# Tuning a helical minibinder against a Planctomycetota general stress protein

Target, a general stress protein from a Planctomycetota bacterium: MTDTKDQQAIDQLPDLIRDLPVAMLVTCTPQGTLRGRPMVNINTHFQGDLWFLTHEDDPKVAEVRENPQVNVSFASANDRRYVSVSGKASVVQDHNRVALLWTDACEKWFPGGRQDPKLALLHIEVEYAEYWDEQTGVMTELSGLVKQVFQGEAEEQSAVEHEKLDLQKTK

Starting minibinder, 73 residues: RRRRRRFDLSDEELVELYKKIQKEFNKAHRATLNAARKTKNKEEIKIGKSILAILNKAEKDVEEFFLDLLDAR

Predicted structure:
């Protein structure tokens, strides 16, 4: 039984990402290519989902609406710390959540401020995550490849998930 | 009943209160992580990781509570 080790790895994800200021979000285009761009990290906790600010008229919003599959990567070369998250994104209009998640770092990314009527949120329900933390272990130890069971067993070849089956909504 | 049982704070004041609470969560995370990294005792490391997990869940719960307060206005 390795459920305790898997839970410990999952429990470390929030602390791995909360201090990393930028994530790379990768979306699928209608042409079948992958596009990545930096996103300001506003996530301070993790229980199966991630949030990012965007403008609702940005091309990535249309891409997500057509194909919600995304990857999010966090990397710090100085800390030798890397996280990869895959899941499904949706676009959410929620001005109260924007207000709570808004930080001073967001000002450079969104100069119109948190009241900008074009602001929207990307909500990512995580299906698969792995991490690499050289400071706490061997680089070949991808034991942080642990998924909360946020989906069924159909994806077990890429993720050994078996926690909460259909807890795709954590709210 | 119009007593001030729920704090009669504006939306901005609620957001600012949440931000103050968030800063305390950040401090608690850092203190716990630092303590867990200084010890070599395996049981103390496990306790530290358990505390971090508890803090992570509490942080989510507080965020959702404040969203509920704001949404109810």
């Amino acid at each position: 039984m390795t459920d305790t080790k898997d839970q410990q790895a999952i429990d470390q994800l929030p602390d791995l990402i909360r201090d990393l200021p930028v994530a790379m979000l990768v979306t699928c285009t209608p042409q079948g290519t992958l596009r990545g761009r930096p996103m300001v990290n506003i996530n301070t906790h993790f229980q199966g989902d991630l949030w990012f600010l965007t403008h609702e008229d940005d091309p990535k919003v249309a891409e997500v609406r057509e194909n919600p599959q995304v990857n999010v990567s966090f990397a710090s070369a100085n800390d030798r710390r890397y996280v990869s998250v895959s899941g499904k994104a949706s676009v959410v209009q929620d001005h109260n959540r924007v207000a709570l998640l808004w930080t001073d770092a967001c000002e450079k990314w969104f100069p119109g401020g948190r009241q900008d009527p074009k602001l929207a949120l990307l909500h990512i329900e995580v299906e698969y995550a792995e991490y690499w933390d050289e400071q706490t272990g061997v680089m070949t130890e991808l034991s942080g490849l642990v998924k909360q069971v946020f989906q069924g067993e159909a994806e077990e070849q890429s993720a050994v998930e078996h926690e909460k089956l259909d807890l795709q909504k954590t709210k | 009943r119009r007593r001030r049982r729920r704090f009669d704070l504006s939306d901005e004041e609620l957001v600012e209160l949440y931000k103050k609470i968030q800063k305390e969560f950040n401090k608690a995370h850092r203190a716990t992580l630092n303590a867990a990294r200084k010890t070599k005792n395996k049981e103390e490391i496990k306790i530290g990781k358990s505390i971090l997990a508890i803090l992570n869940k509490a942080e989510k719960d507080v965020e959702e509570f404040f969203l509920d307060l704001l949404d109810a206005r």

The binder's two helices lay across a mixed site. The target offered a charged patch (Asp15, Arg18, Asp19), a loop carrying Thr44 and His45, and a helix presenting Asn96, Arg97, Ala99 and Leu100. All structures and binding effects here were computed, not measured.

Mutations are always in the binder, and "the parent" means the best design up to that point.

## Along the target's Leu100 helix

Swapped into the starting design, phenylalanine 66 to methionine and leucine 67 to isoleucine impaired predicted binding. Both new side chains still met the target's Leu100, but Ile67 no longer reached its Asn96. Losing the ring or moving the branch point may have loosened the fit.

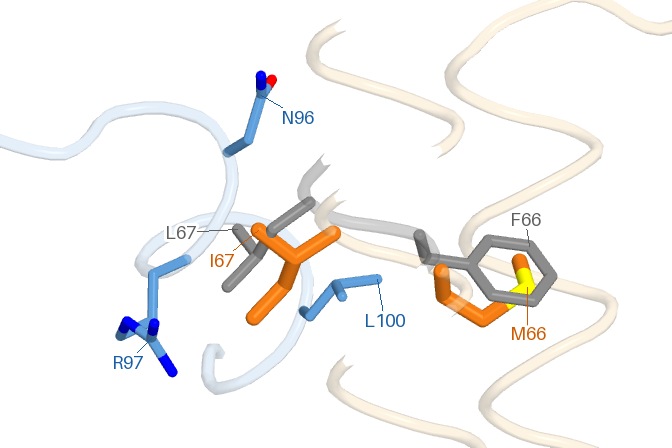
Leucine 67 to isoleucine and phenylalanine 66 to methionine, with old side chains gray, new ones orange, and target Asn96, Arg97 and Leu100 blue. Dashes in these pictures mark polar contacts in a single prediction; a bond that most other predictions lack is treated as absent in the text.

With the parent as the baseline, lysine 19 to aspartate and glutamate 63 to aspartate lowered predicted affinity. Lys19 had hydrogen-bonded to the target backbone at Ala99, Leu100 and Trp102, whereas Asp19 paired with target Arg114. The shorter Asp63 lost the hydrogen bond to target His45 and the salt bridge to Arg97, and the binder shifted. The new ion pair apparently could not cover those losses.

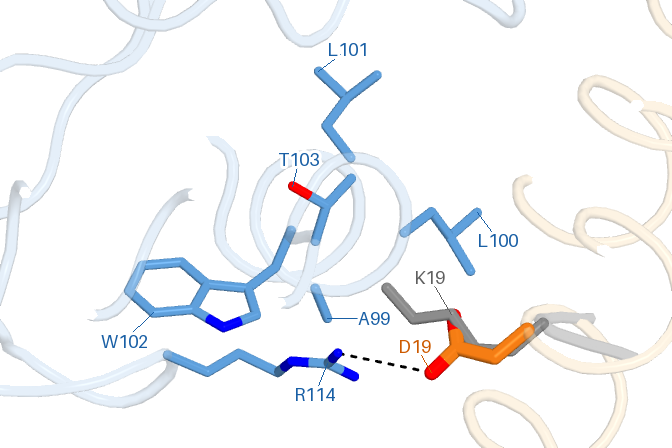
Lysine 19 to aspartate, near target Ala99, Leu100, Trp102 and Arg114.

The mutant with glutamate 64 to methionine and aspartate 71 to asparagine was modelled on par with the parent. Met64 only grazed the target's Arg97. Asn71 kept the hydrogen bond to target Asn96 and removed a negative charge beside Asp94, with no evident benefit.

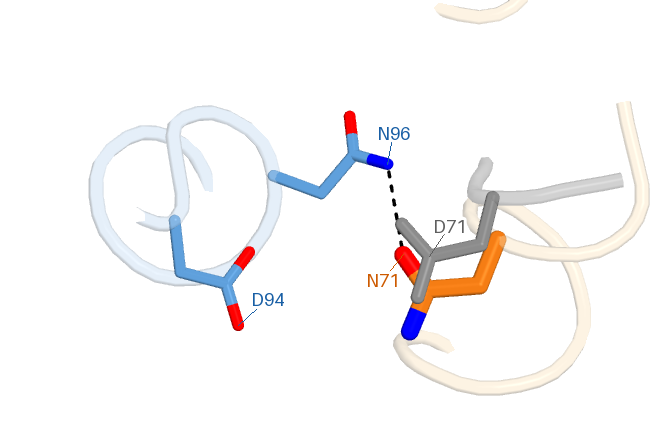
Aspartate 71 to asparagine, beside target Asp94 and Asn96.

Introducing lysine 19 to histidine and lysine 49 to arginine boosted predicted binding, and this mutant became the parent. His19 bonded to the same target backbone positions as lysine had, while Arg49, like Lys49, merely brushed target Gln12. The contacts did not explain the gain or show which mutation supplied it.

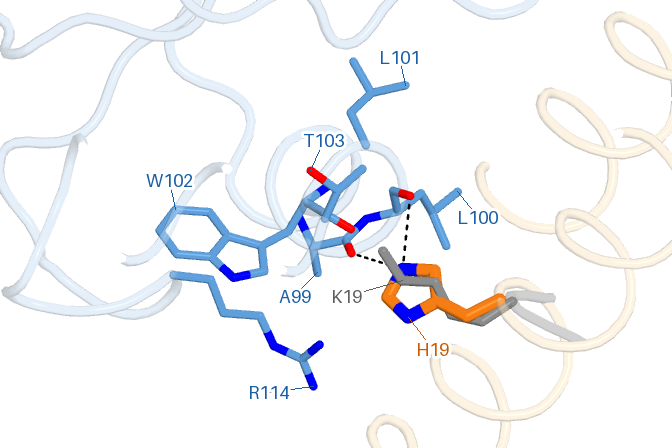
Lysine 19 to histidine, facing target Ala99, Leu100 and Trp102.

## Around the target's His45 loop and charged patch

Relative to this new parent, glutamine 22 to lysine and aspartate 71 to asparagine kept computed affinity at baseline. Lys22 stayed against target Thr44 but lost glutamine's hydrogen bond to it, and Asn71 again held target Asn96. The binder's His19 traded its backbone bonds to target Leu100 and Trp102 for packing against Leu100.

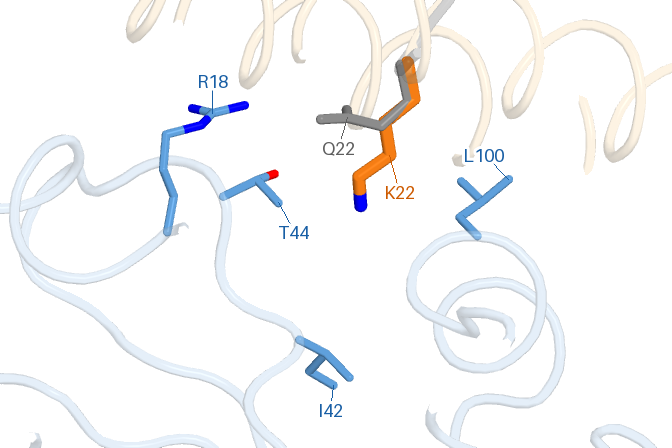
Glutamine 22 to lysine, with target Arg18, Thr44 and Leu100.

The mutant carrying glutamate 16 to aspartate and leucine 33 to lysine was predicted to perform about as well as the parent. Asp16 gained a salt bridge to target Arg114, and Lys33 one to target Asp19, but hydrogen bonds to the target's Thr44 and Asp15 disappeared. Exposed ion pairs often gain little over hydration, which may have applied here.

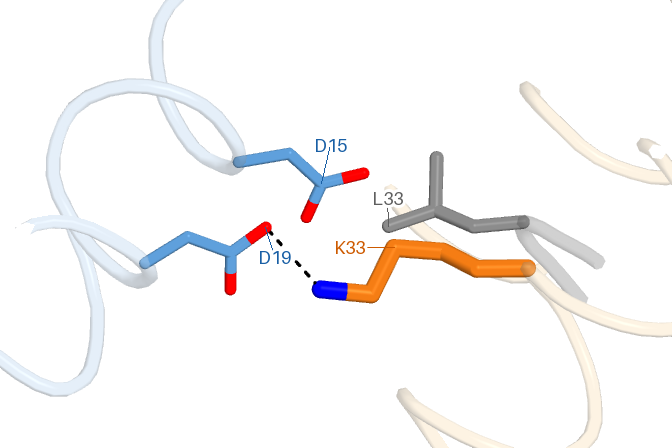
Leucine 33 to lysine, beside target Asp15 and Asp19.

Swapped into the parent, glutamine 22 to lysine and glutamate 63 to phenylalanine improved predicted binding, and both were carried forward. Phe63 gave up glutamate's polar bonds to target His45 and Arg97 and nestled against His45, Leu100 and Leu101. Lys22 left target Thr44 to hydrogen-bond with the backbone of Leu100 and Leu101.

An aromatic ring plausibly suited this largely nonpolar patch. Lys22 had brought no gain in its earlier pairing, but it made different contacts here, so the two mutations may have cooperated.

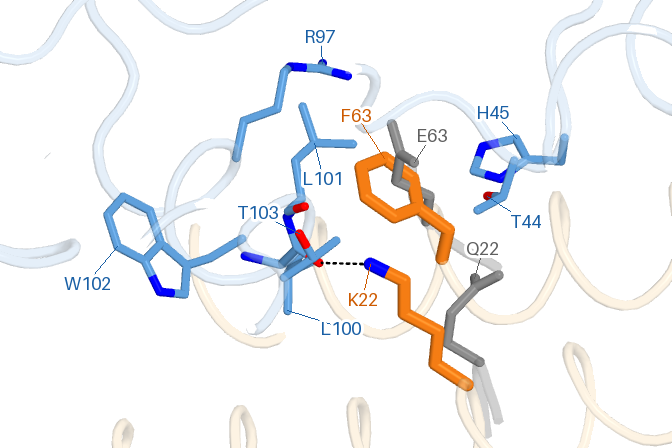
Glutamate 63 to phenylalanine and glutamine 22 to lysine, among target Thr44, His45, Leu100 and Leu101.

Against that updated baseline, histidine 29 to arginine and threonine 39 to serine reduced predicted affinity. His29 had hydrogen-bonded to target Asp15 while resting against Arg18. Arg29 lost that bond and put a positive charge beside target Arg18, which also lost its bond to the binder's Asn26. Repulsion was a likely contributor, although Ser39 also dropped a faint contact with target Gly137.

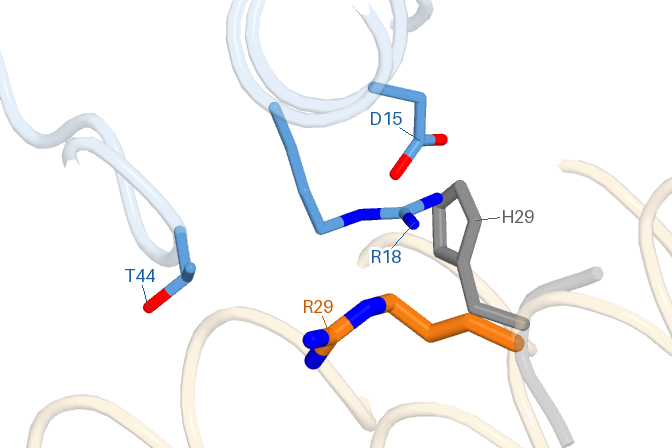
Histidine 29 to arginine, near target Asp15, Arg18 and Thr44.

## The flanks and the hydrophobic center

The threonine 39 to serine and aspartate 71 to asparagine mutant came out level with the parent in the predictions. Ser39 again let go of target Gly137, and Asn71 retained the bond to target Asn96. Tolerance of Ser39 here pointed to Arg29 as the previous mutant's problem.

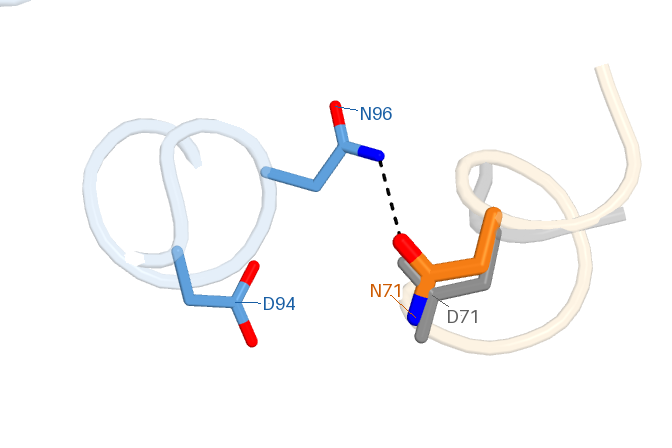
Aspartate 71 to asparagine, with target Asp94 and Asn96.

Putting arginine 49 to lysine and phenylalanine 63 to methionine into the parent weakened modelled binding. In this parent Arg49 formed a salt bridge with target Glu141, which Lys49 did not keep. Met63 touched the same target residues as Phe63, though perhaps less snugly than a rigid ring. Either mutation could have been responsible.

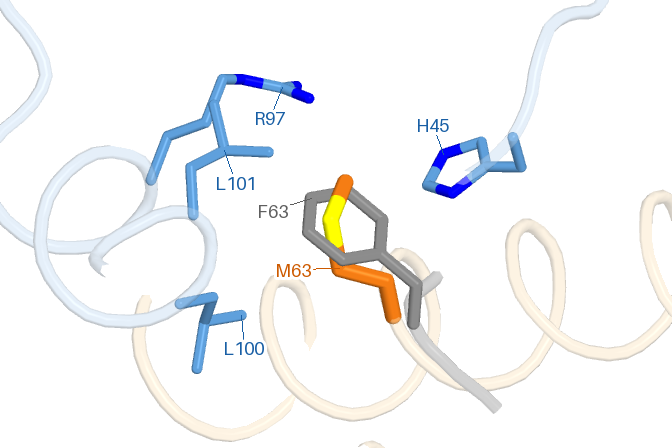
Phenylalanine 63 to methionine, against target His45, Leu100 and Leu101.

With the parent as the baseline, arginine 37 to tryptophan and leucine 70 to arginine lowered predicted affinity sharply. Despite lying near the target's positive Arg81, Arg37 had rested against its Thr136 and Met139, whereas Trp37 found no stable partner. Arg70 still bonded to target Asn96 but lost Leu100, so packing suffered on both flanks.

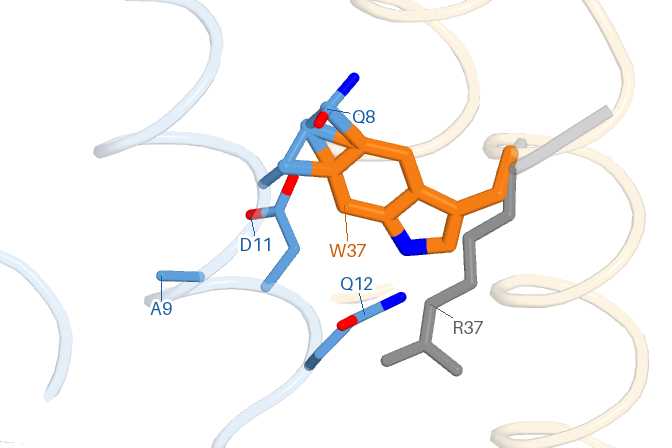
Arginine 37 to tryptophan, with the old binder overlaid on the new pose near target Gln8, Asp11 and Gln12.

The mutant with valine 15 to aspartate and glutamate 59 to serine was predicted to perform far worse than the parent. Binder position 15 exchanged nonpolar contact with target Ala99 for a salt bridge to Arg114. Ser59 lacked the charge and reach of Glu59, losing its salt bridge to target Arg18 and hydrogen bond to Thr44. Once more, pairing with target Arg114 did not appear to compensate.

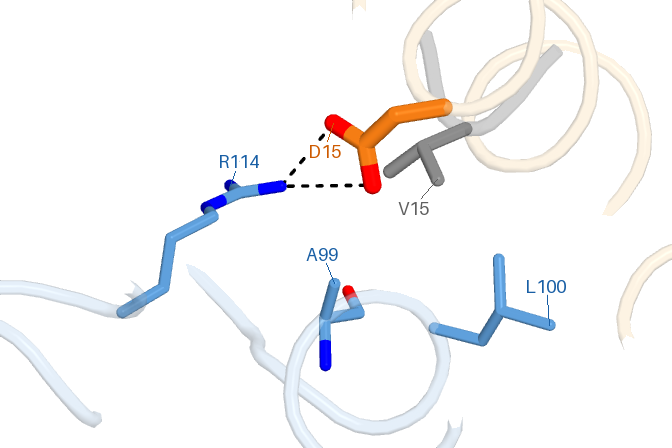
Valine 15 to aspartate, near target Ala99, Leu100 and Arg114.

Swapping in valine 15 to proline and arginine 37 to isoleucine impaired computed binding. Pro15 kept the contact with target Ala99, but proline lacks a backbone amide hydrogen and may have strained the first helix. The shorter Ile37 only skimmed target Gln135 and Thr136 and no longer reached Met139.

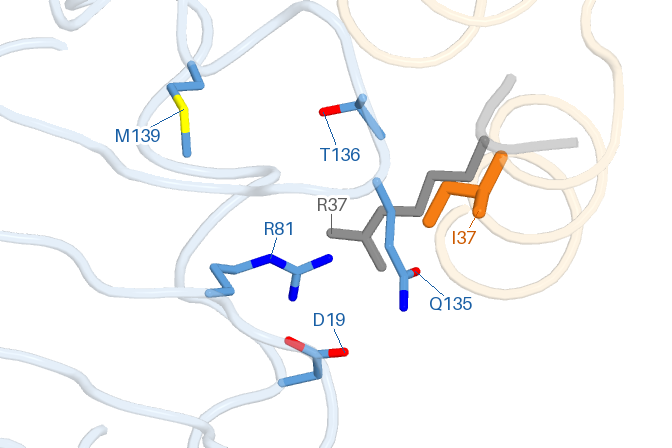
Arginine 37 to isoleucine, with target Arg81, Gln135, Thr136 and Met139.

## Facing the target's Arg18 and His45

Compared with the parent, histidine 29 to tyrosine and glutamate 59 to isoleucine decreased expected affinity. Tyr29 remained against target Arg18 but lost Asp15. Ile59 remained against target His45 but could not bond to Arg18 or Thr44. The binder also shifted, suggesting that these polar links helped position it.

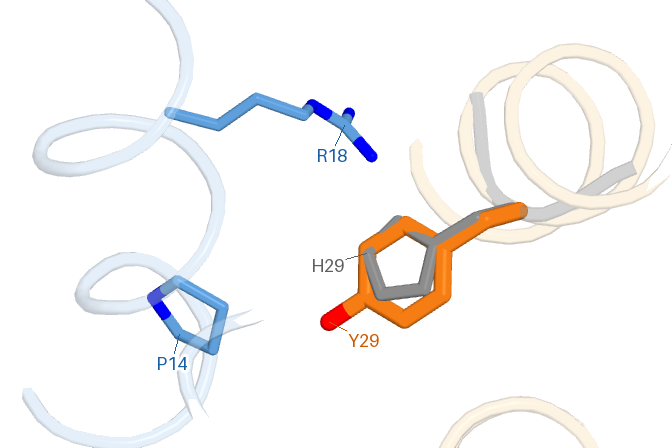
Histidine 29 to tyrosine, with the old binder overlaid on the new pose beside target Pro14 and Arg18.

The isoleucine 47 to alanine and lysine 60 to tyrosine mutant roughly matched the parent in predicted binding. Position 47 had no lasting target contact either way, while Tyr60 kept target His45 and added Gln47. The binder's Glu64 gained a salt bridge to target Arg97 as its His29 lost hold of target Asp15, so the changes may have cancelled.

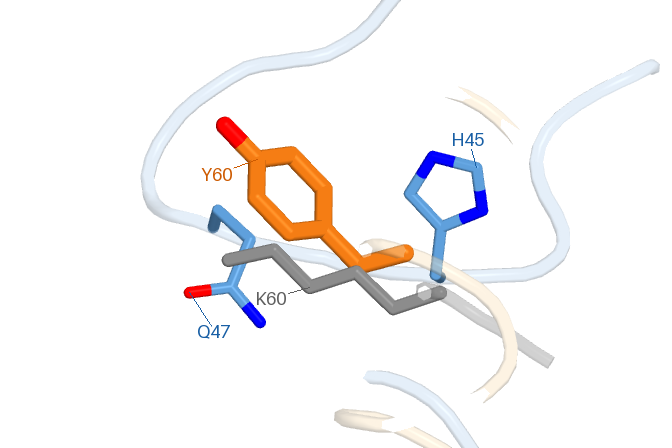
Lysine 60 to tyrosine, beside target His45 and Gln47.

## The edge near the target's Met139

Placed in the parent, arginine 37 to lysine and leucine 70 to tyrosine weakened predicted binding. Lys37 kept a positive charge near target Arg81 without arginine's packing against Thr136 and Met139. Tyr70 still touched target Asn96 and Leu100 but lost the backbone hydrogen bond to Asn96. The binder's Phe66 also came away from Leu100, possibly crowded by the new ring.

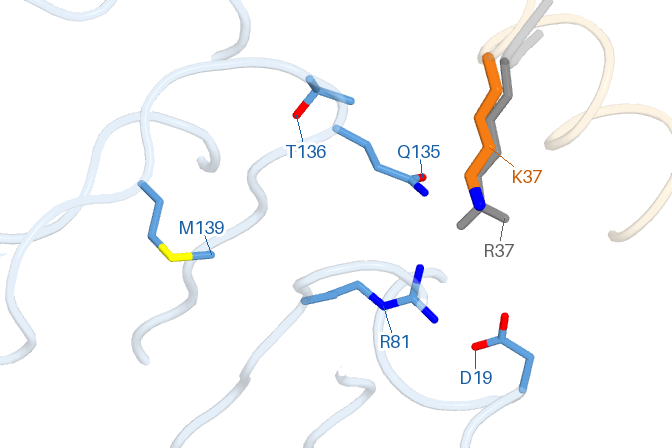
Arginine 37 to lysine, near target Arg81, Thr136 and Met139.

Relative to the parent, arginine 37 to phenylalanine and leucine 52 to proline lowered computed affinity. Phe37 made no consistent contact with the target. Pro52 still met target Asp15, but a proline within the second helix probably destabilized it.

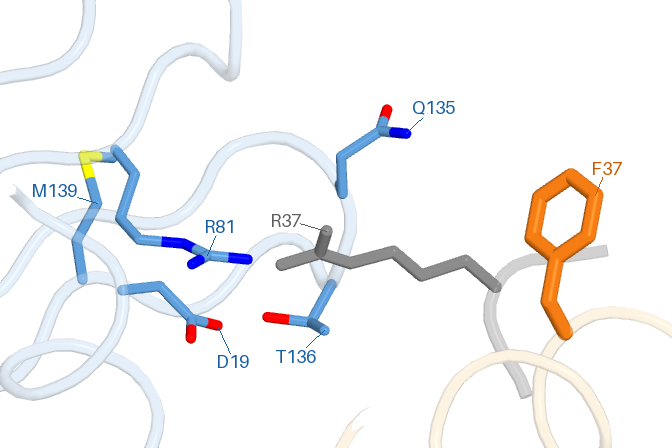
Arginine 37 to phenylalanine, with target Arg81, Thr136 and Met139.

## The whole interface

The best design combined lysine 19 to histidine, glutamine 22 to lysine, lysine 49 to arginine and glutamate 63 to phenylalanine. It was predicted to bind far better than the starting design.

Its sequence: RRRRRRFDLSDEELVELYHKIKKEFNKAHRATLNAARKTKNKEEIKIGRSILAILNKAEKDVFEFFLDLLDAR

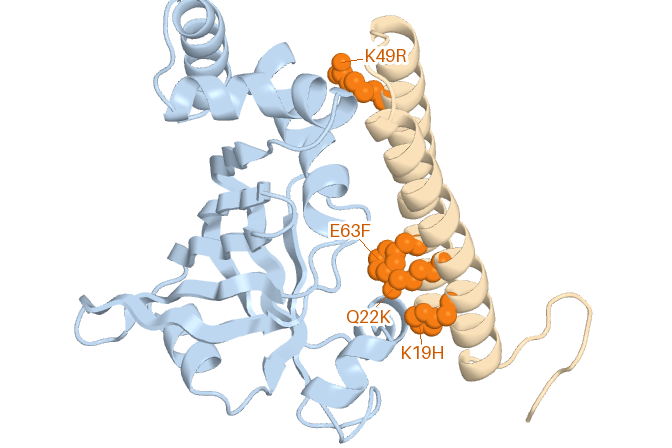
The final complex, with the target pale blue, the binder pale orange and the mutated side chains as orange spheres.

The predictions favored a nonpolar surface around the target's Leu100, built from the binder's Tyr18, Phe63, Phe66, Leu67 and Leu70, with Val15 against target Ala99. Beside it, they favored hydrogen-bond donors, His19 and Lys22, directed at the target backbone.

On the polar side, they favored Glu59 reaching target Arg18 and Thr44, and His29 lying against target Asp15 and Arg18. At the edge, the preferred design had long arginines, with Arg37 against target Thr136 and Met139 and Arg49 paired with target Glu141. Because mutations came in pairs, these individual preferences remain inferences.

The predictions argued against shortening or removing the acid at binder position 59, adding positive charge at 29, replacing Arg37 or Leu70, and putting proline in either helix. Adding peripheral salt bridges or neutralizing the binder's Asp71 brought no predicted gain in the combinations tried.